Designing a nanobody against an archaeal Holliday junction resolvase

A patch of greasy side chains bordered by lysines poses a double problem: a binder has to cover the nonpolar surface while finding partners for the charges and backbone groups around it. That is the situation at this site on an archaeal Holliday junction resolvase, an enzyme that cuts four-way DNA junctions. All structures and outcomes here come from computation, and none has been measured in a laboratory.

The target sequence, possibly one domain of the protein, is: MGKLKRGIAEEYLYKNKLQKSGNFVFRVAGSLSPADLIVVTKDKVKFIQVKYTKKKCYYFSRFDIEEWKNLKKLKEWNPNIEIEFVIIFKRGMGKKPRIVILRPSVDELPKKVEIPKD

The starting nanobody, 118 residues long, is: QVKLEESGGGLVQAGGSLRLSCAASGRTFSNLLMGWFRQTPGKERELVAAISPDGRDTHYADSVKGRFTISRDNAKSTVYLQMNSLKPEDTAVYYCAAFDLYTGPRYWGPGTQVTVSS

A model of the two together, with the target as the first chain:
């Protein structure tokens, strides 16, 4: 998986969902940004890190924890920035994915997140 | 720190064209997301167009789609706004904006006046 990472299709799907709401949304390679998606508005810029799983539970890795810490530092330093972790649970053909969004009010990432029940 | 300077504004008849330029200095230009905003008297500043650091992802306000084109030349540290089929409603001060995707601050130019006469 040289320069490609898992969940690129899911990142594009989520990007498209956000754009249908009228947002300017950019997908930027990780070497140029600490986040996968950038949303630009007149007042703020939102950094969104996207995670993907086909399982019913997502376990946060040490790498995920470090990413979250770094994004929170950006928010602390730049109040015009918003940050989110978005976990996409893919459920199979013909089914809508389930999504969990973690925002700045979360002090630490949990050990895991389960797929939301209907 | 990023310093931005717009040029290319002026008076033009409806149906005409103008090309705005924005020269950037200070930080590495190729890491910046660039945008154009405009403001008319008595109204809030609005986002007109934005372009990713590599130039491959662009977005436009609905009011200018098909008429305006944002582009960038990273070798010259310059972003452009080609404005075609101009309307009196496009009359505004146009501001260049830069956003550092890694550190988060947004920078503004002093603006350039565009006036479209009927």

Residues are numbered sequentially along each chain, without an antibody numbering scheme. Mutations are always in the nanobody, and each variant is built on and compared with the reference, the best design so far.

N31→G, in CDR1, is predicted to be harmless, and the reference stays. The asparagine only grazes the target's L32 and the glycine makes no lasting contact, so there seems to be little to lose.

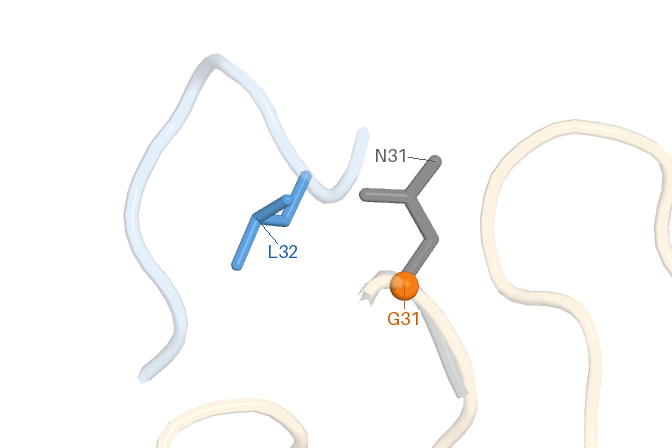
N31→G near the target's L32, with the old side chain in gray, the new one in orange and target residues in blue. The close-ups each come from a single predicted structure, whose polar contacts are dashed; the description keeps to bonds found in a majority of the models.

Y102→G, in CDR3, is predicted to weaken binding. The tyrosine rests against P34 in a target loop, whereas glycine merely brushes the target's L32 and L74. Losing that nonpolar contact probably costs something, and glycine may also loosen CDR3.

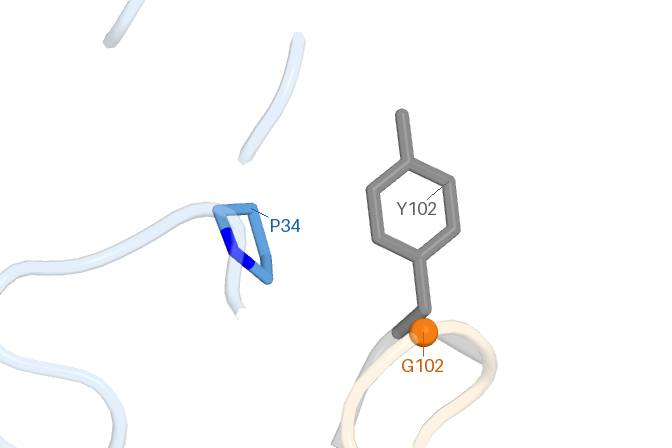
Y102→G beside the target's P34.

For D57→W, in CDR2, the predicted effect is strongly negative. The aspartate forms a salt bridge with the target's K15 and lies against its F26. With tryptophan, the nanobody cannot be placed reliably. Lost charge and added bulk are both plausible causes.

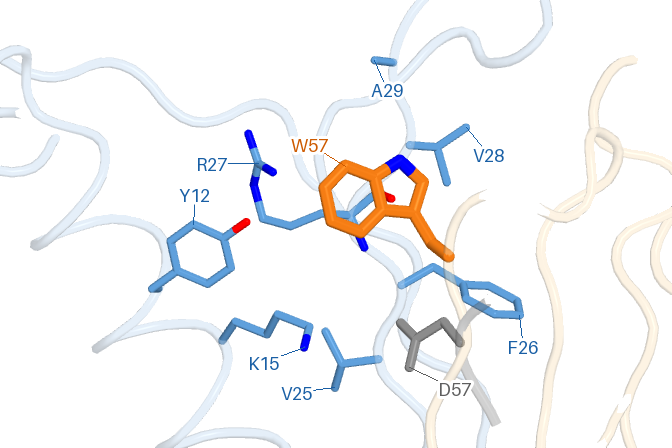
D57→W among the target's Y12, K15 and V25 through A29.

D57→G is predicted to be very harmful too, again leaving the binding mode uncertain. Glycine cannot crowd anything, so the loss of the acidic partner for the target's K15 is the likelier shared explanation.

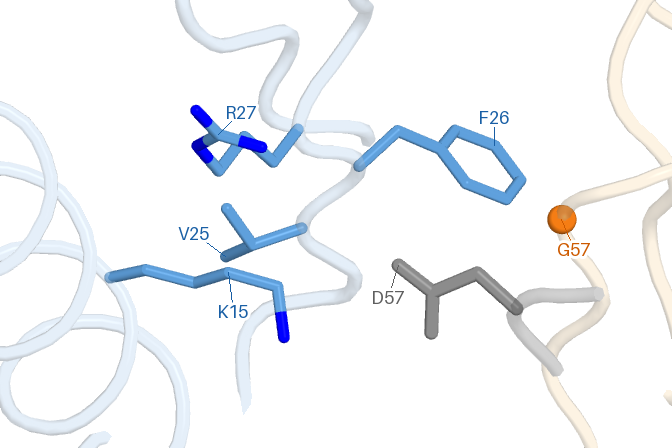
D57→G with the target's K15, V25, F26 and R27.

T103→P, in CDR3, is predicted to weaken binding sharply. The threonine makes only glancing contact with the target's L74 and N78, which does not explain why the variant has no dependable placement. Proline restricts the backbone and removes its NH, so it may distort the loop.

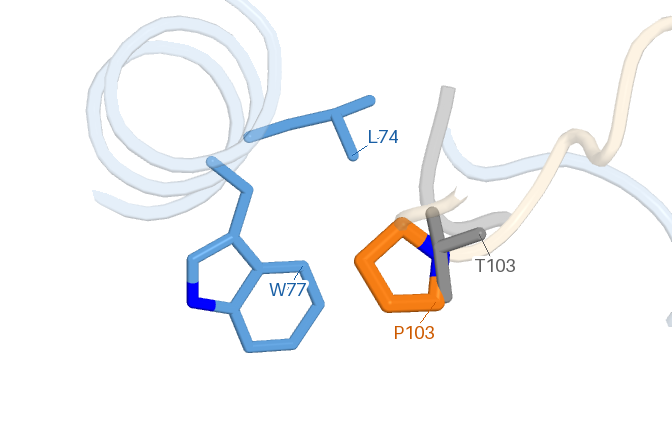
T103→P near the target's L74 and W77.

A50→M/R106→M has a strongly negative predicted effect. In the reference, A50 of CDR2 sits against the target's F24 and F26, while R106 of CDR3 hydrogen bonds to the backbone of the target's T41, K42 and K44. Methionine could crowd the first site and cannot donate hydrogen bonds at the second. No convincing complex emerges, and either mutation could be responsible.

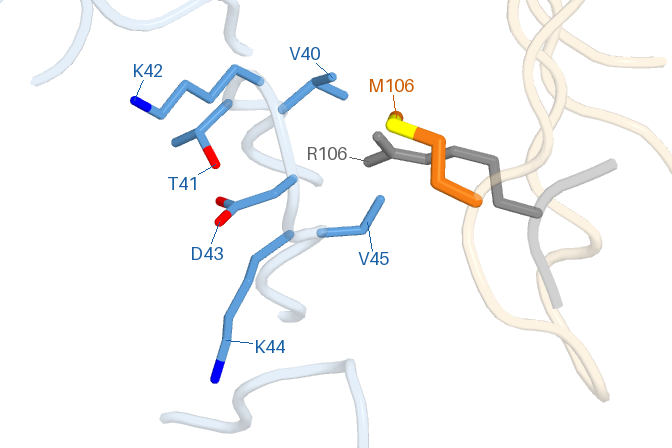
R106→M alongside target residues V40 through V45.

A50→W is predicted to be very harmful, with no trustworthy model of the complex. Alanine's methyl group already reaches the target's F24 and F26, so there is probably no room for an indole ring.

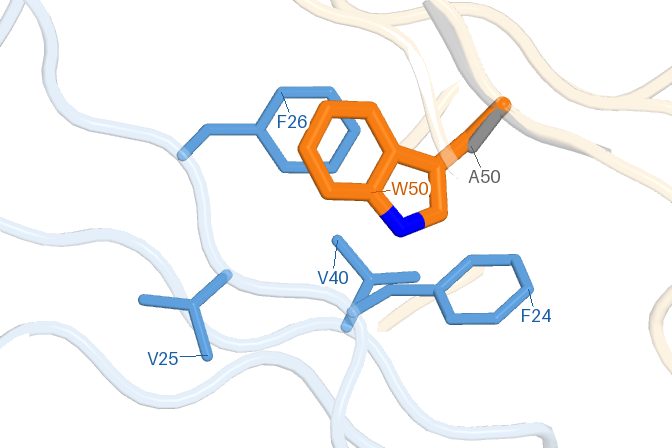
A50→W laid onto the earlier design's pose, with the target's F24, V25, F26 and V40.

With H59→F, in CDR2, the predicted effect is strongly negative and the nanobody's position becomes uncertain. Histidine contacts the target's Q19, F24, V25 and F26 and hydrogen bonds to the V25 backbone. Phenylalanine keeps a flat ring but lacks the nitrogens, suggesting that this spot needs polarity as well as shape.

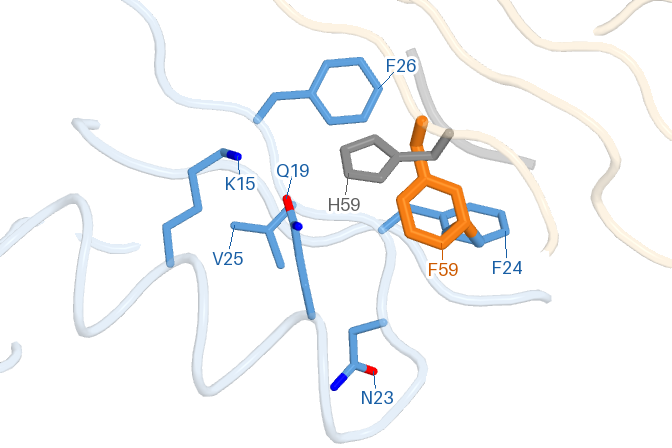
H59→F with the target's K15, Q19 and N23 through F26.

L101→I/P105→S, both in CDR3, is predicted to strengthen binding and becomes the reference. Isoleucine keeps leucine's contacts with the target's V28 and I38, and adds packing and a backbone hydrogen bond with its S33. Serine hydrogen bonds to the target's N78, which proline hardly reached. The nanobody's Y102 loses contact with the target's P34. This variant alone cannot apportion the gain.

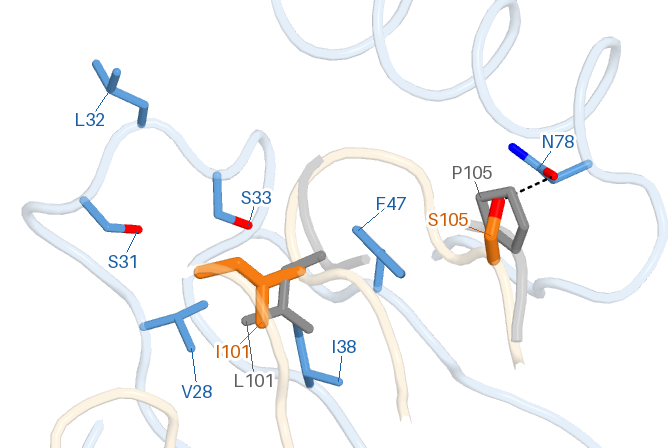
L101→I/P105→S with target residues including V28, S33, I38 and N78.

G104→A, in CDR3, is predicted to weaken binding greatly. Glycine only skims the target's F47 and I81, while alanine presses against its F47, L74 and N78. The nanobody's D57 gains a hydrogen bond to the target's R27 backbone, but I101 and Y102 lose their hydrogen bond and packing, respectively, with the target's S33. The extra methyl group may push the loop out of position.

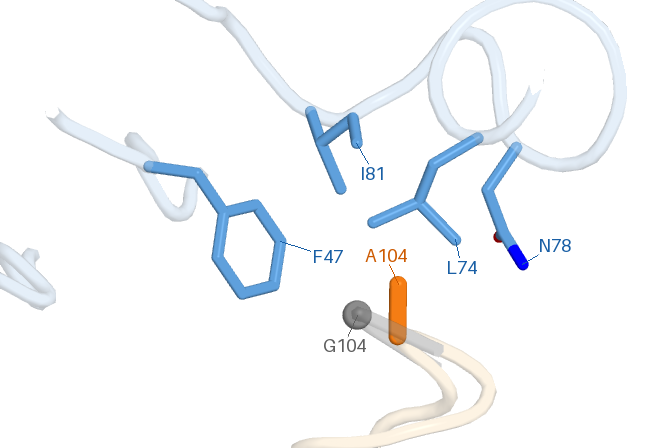
G104→A facing the target's F47, L74, N78 and I81.

D57→E is predicted to be helpful and is carried forward. Glutamate preserves the salt bridge to the target's K15 and the contact with F26, and adds a hydrogen bond to the R27 backbone. Unlike tryptophan or glycine it keeps the charge, and its extra methylene plausibly improves its reach.

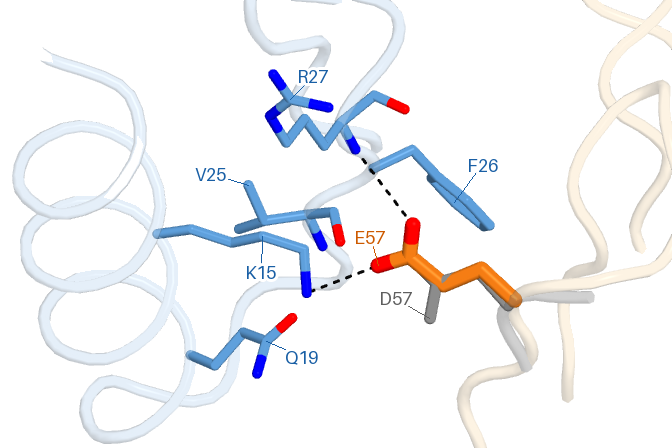
D57→E with the target's K15, Q19, V25, F26 and R27.

For D100→E/G104→S, both in CDR3, the predicted effect is strongly negative. The aspartate has little contact with the target, and the glutamate has none that persists. Serine retains the backbone hydrogen bond that glycine now makes to the target's N78, and adds packing against N78 and I81. Nearby, the nanobody's F99 trades the target's V40 for F47, and I101 again loses its hydrogen bond to S33. The resemblance to G104→A points toward position 104, though the glutamate may contribute.

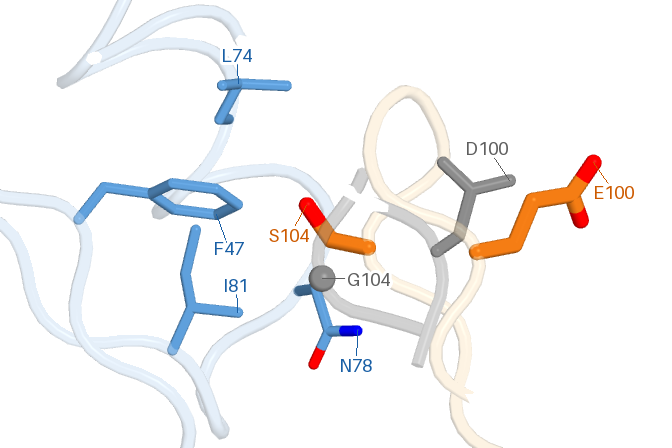
D100→E/G104→S near the target's F47, L74, N78 and I81.

I101→L, a reversion, is predicted to be harmless, and the reference keeps isoleucine. Leucine gives up the interactions with the target's S33 but touches V28 and still covers I38. Either side chain seems to serve, which suggests that P105→S supplied much of the earlier gain. It also shows that losing the hydrogen bond to S33 cannot by itself explain the results at position 104.

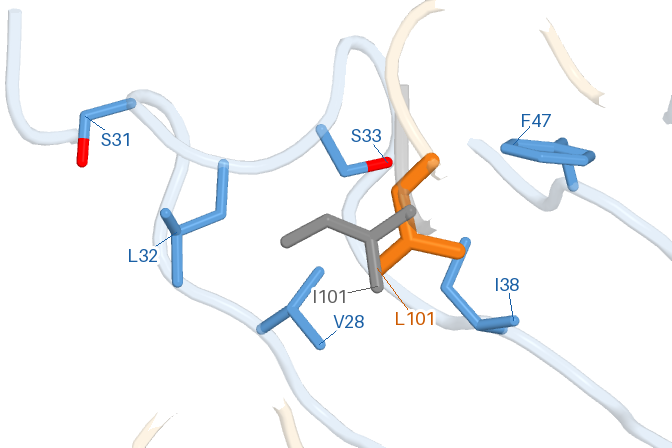
I101→L with target residues including V28, S33, I38 and F47.

R106→Y is predicted to weaken binding. Arginine's hydrogen bonds to the backbone of the target's T41, K42 and K44 give way to packing against its V45. A guanidinium group can donate to several carbonyls at once, and a nonpolar contact seems a poor replacement.

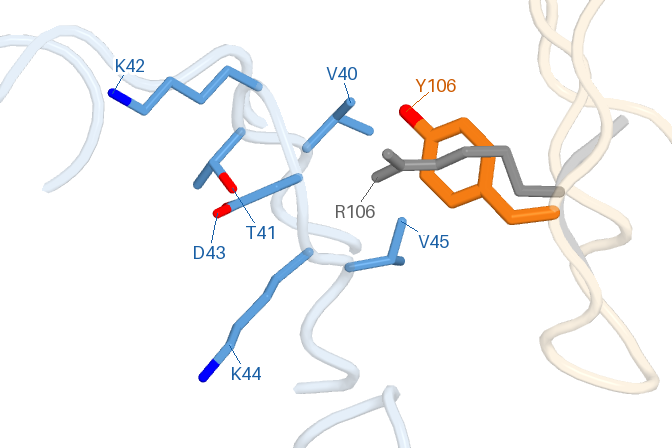
R106→Y alongside target residues V40 through V45.

L33→I/Y102→V has a positive predicted effect and becomes the reference. In CDR1, isoleucine touches the target's F26 and I38 just as leucine did. In CDR3, valine keeps tyrosine's contact with the target's L32 but drops the one with S33. The contacts do not explain the gain, and neither mutation can be credited alone. Both new residues branch at the beta carbon, which might steady the loops.

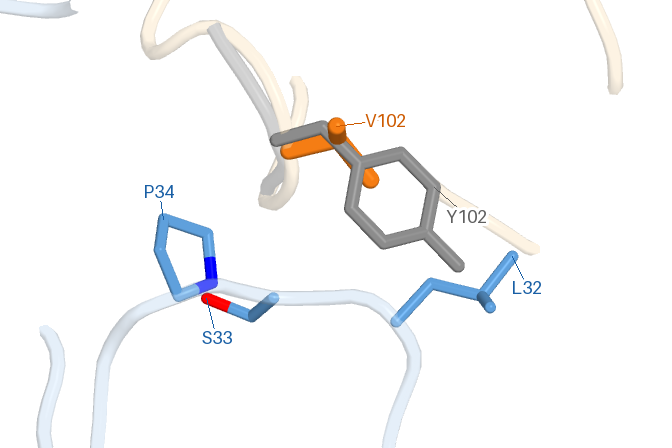
Y102→V beside the target's L32, S33 and P34.

F99→T, in CDR3, is predicted to be harmless, leaving the reference unchanged. Phenylalanine covers the target's V40 and V45, while threonine reaches only V45, and the nanobody's R106 loses its interactions with the target's D43. A large aromatic ring appears dispensable here.

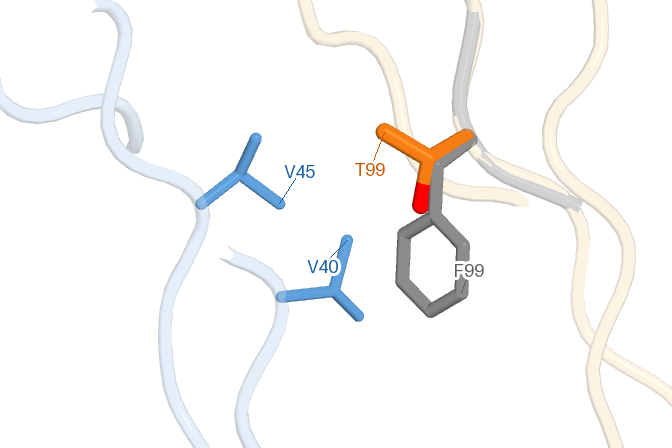
F99→T with the target's V40 and V45.

E57→S/G104→A is predicted to be very harmful. Serine forfeits the salt bridge to the target's K15 and the hydrogen bond to its R27 backbone. Alanine presses into the target's F47, L74, N78 and I81, and the backbone hydrogen bond to N78 disappears. The neighboring V102 and T103 stop packing against the target's L32 and W77, respectively. Earlier variants suggest that both mutations hurt, but their shares are unknown.

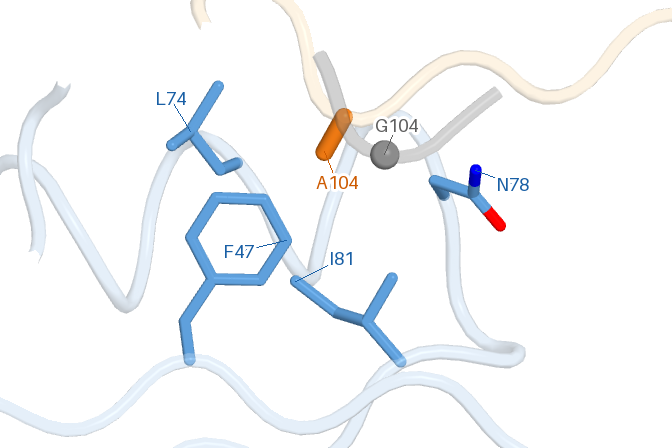
G104→A against the target's F47, L74, N78 and I81.

The best design overall carries L33→I/D57→E/L101→I/Y102→V/P105→S. It is predicted to bind much more strongly than the starting nanobody, and its interface is modelled with confidence.

Its sequence is: QVKLEESGGGLVQAGGSLRLSCAASGRTFSNLIMGWFRQTPGKERELVAAISPDGRETHYADSVKGRFTISRDNAKSTVYLQMNSLKPEDTAVYYCAAFDIVTGSRYWGPGTQVTVSS

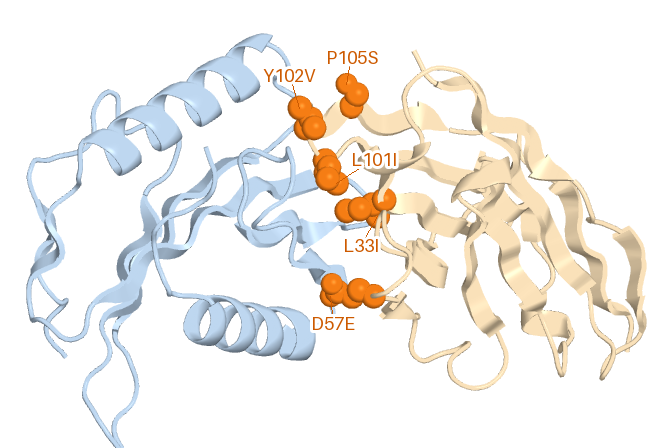
The whole final complex, with the target in pale blue, the nanobody in pale orange and side chains that differ from the start as orange spheres.

For this target, the predictions favor close-fitting nonpolar cover of the strands bearing F24, F26, I38 and V40. On the nanobody, that means a small alanine at 50 and branched aliphatic residues at 33 and 101, with valine at 102 against the target's loop. The framework contributes through L47, F37 and a salt bridge from E44 to the target's K42, though none of these was varied.

Around that core, the predictions favor an acid at 57, preferably glutamate, for the target's K15, and histidine at 59 and arginine at 106 for the target's backbone. Near the target's N78, they favor threonine at 103, glycine at 104 and probably serine at 105. Positions 31 and 99 tolerate the smaller residues tried. The changes they disfavor are bulk at 50, loss of the charge at 57, loss of side-chain hydrogen bonding at 59 or 106, glycine at 102, proline at 103 and even a small side chain at 104.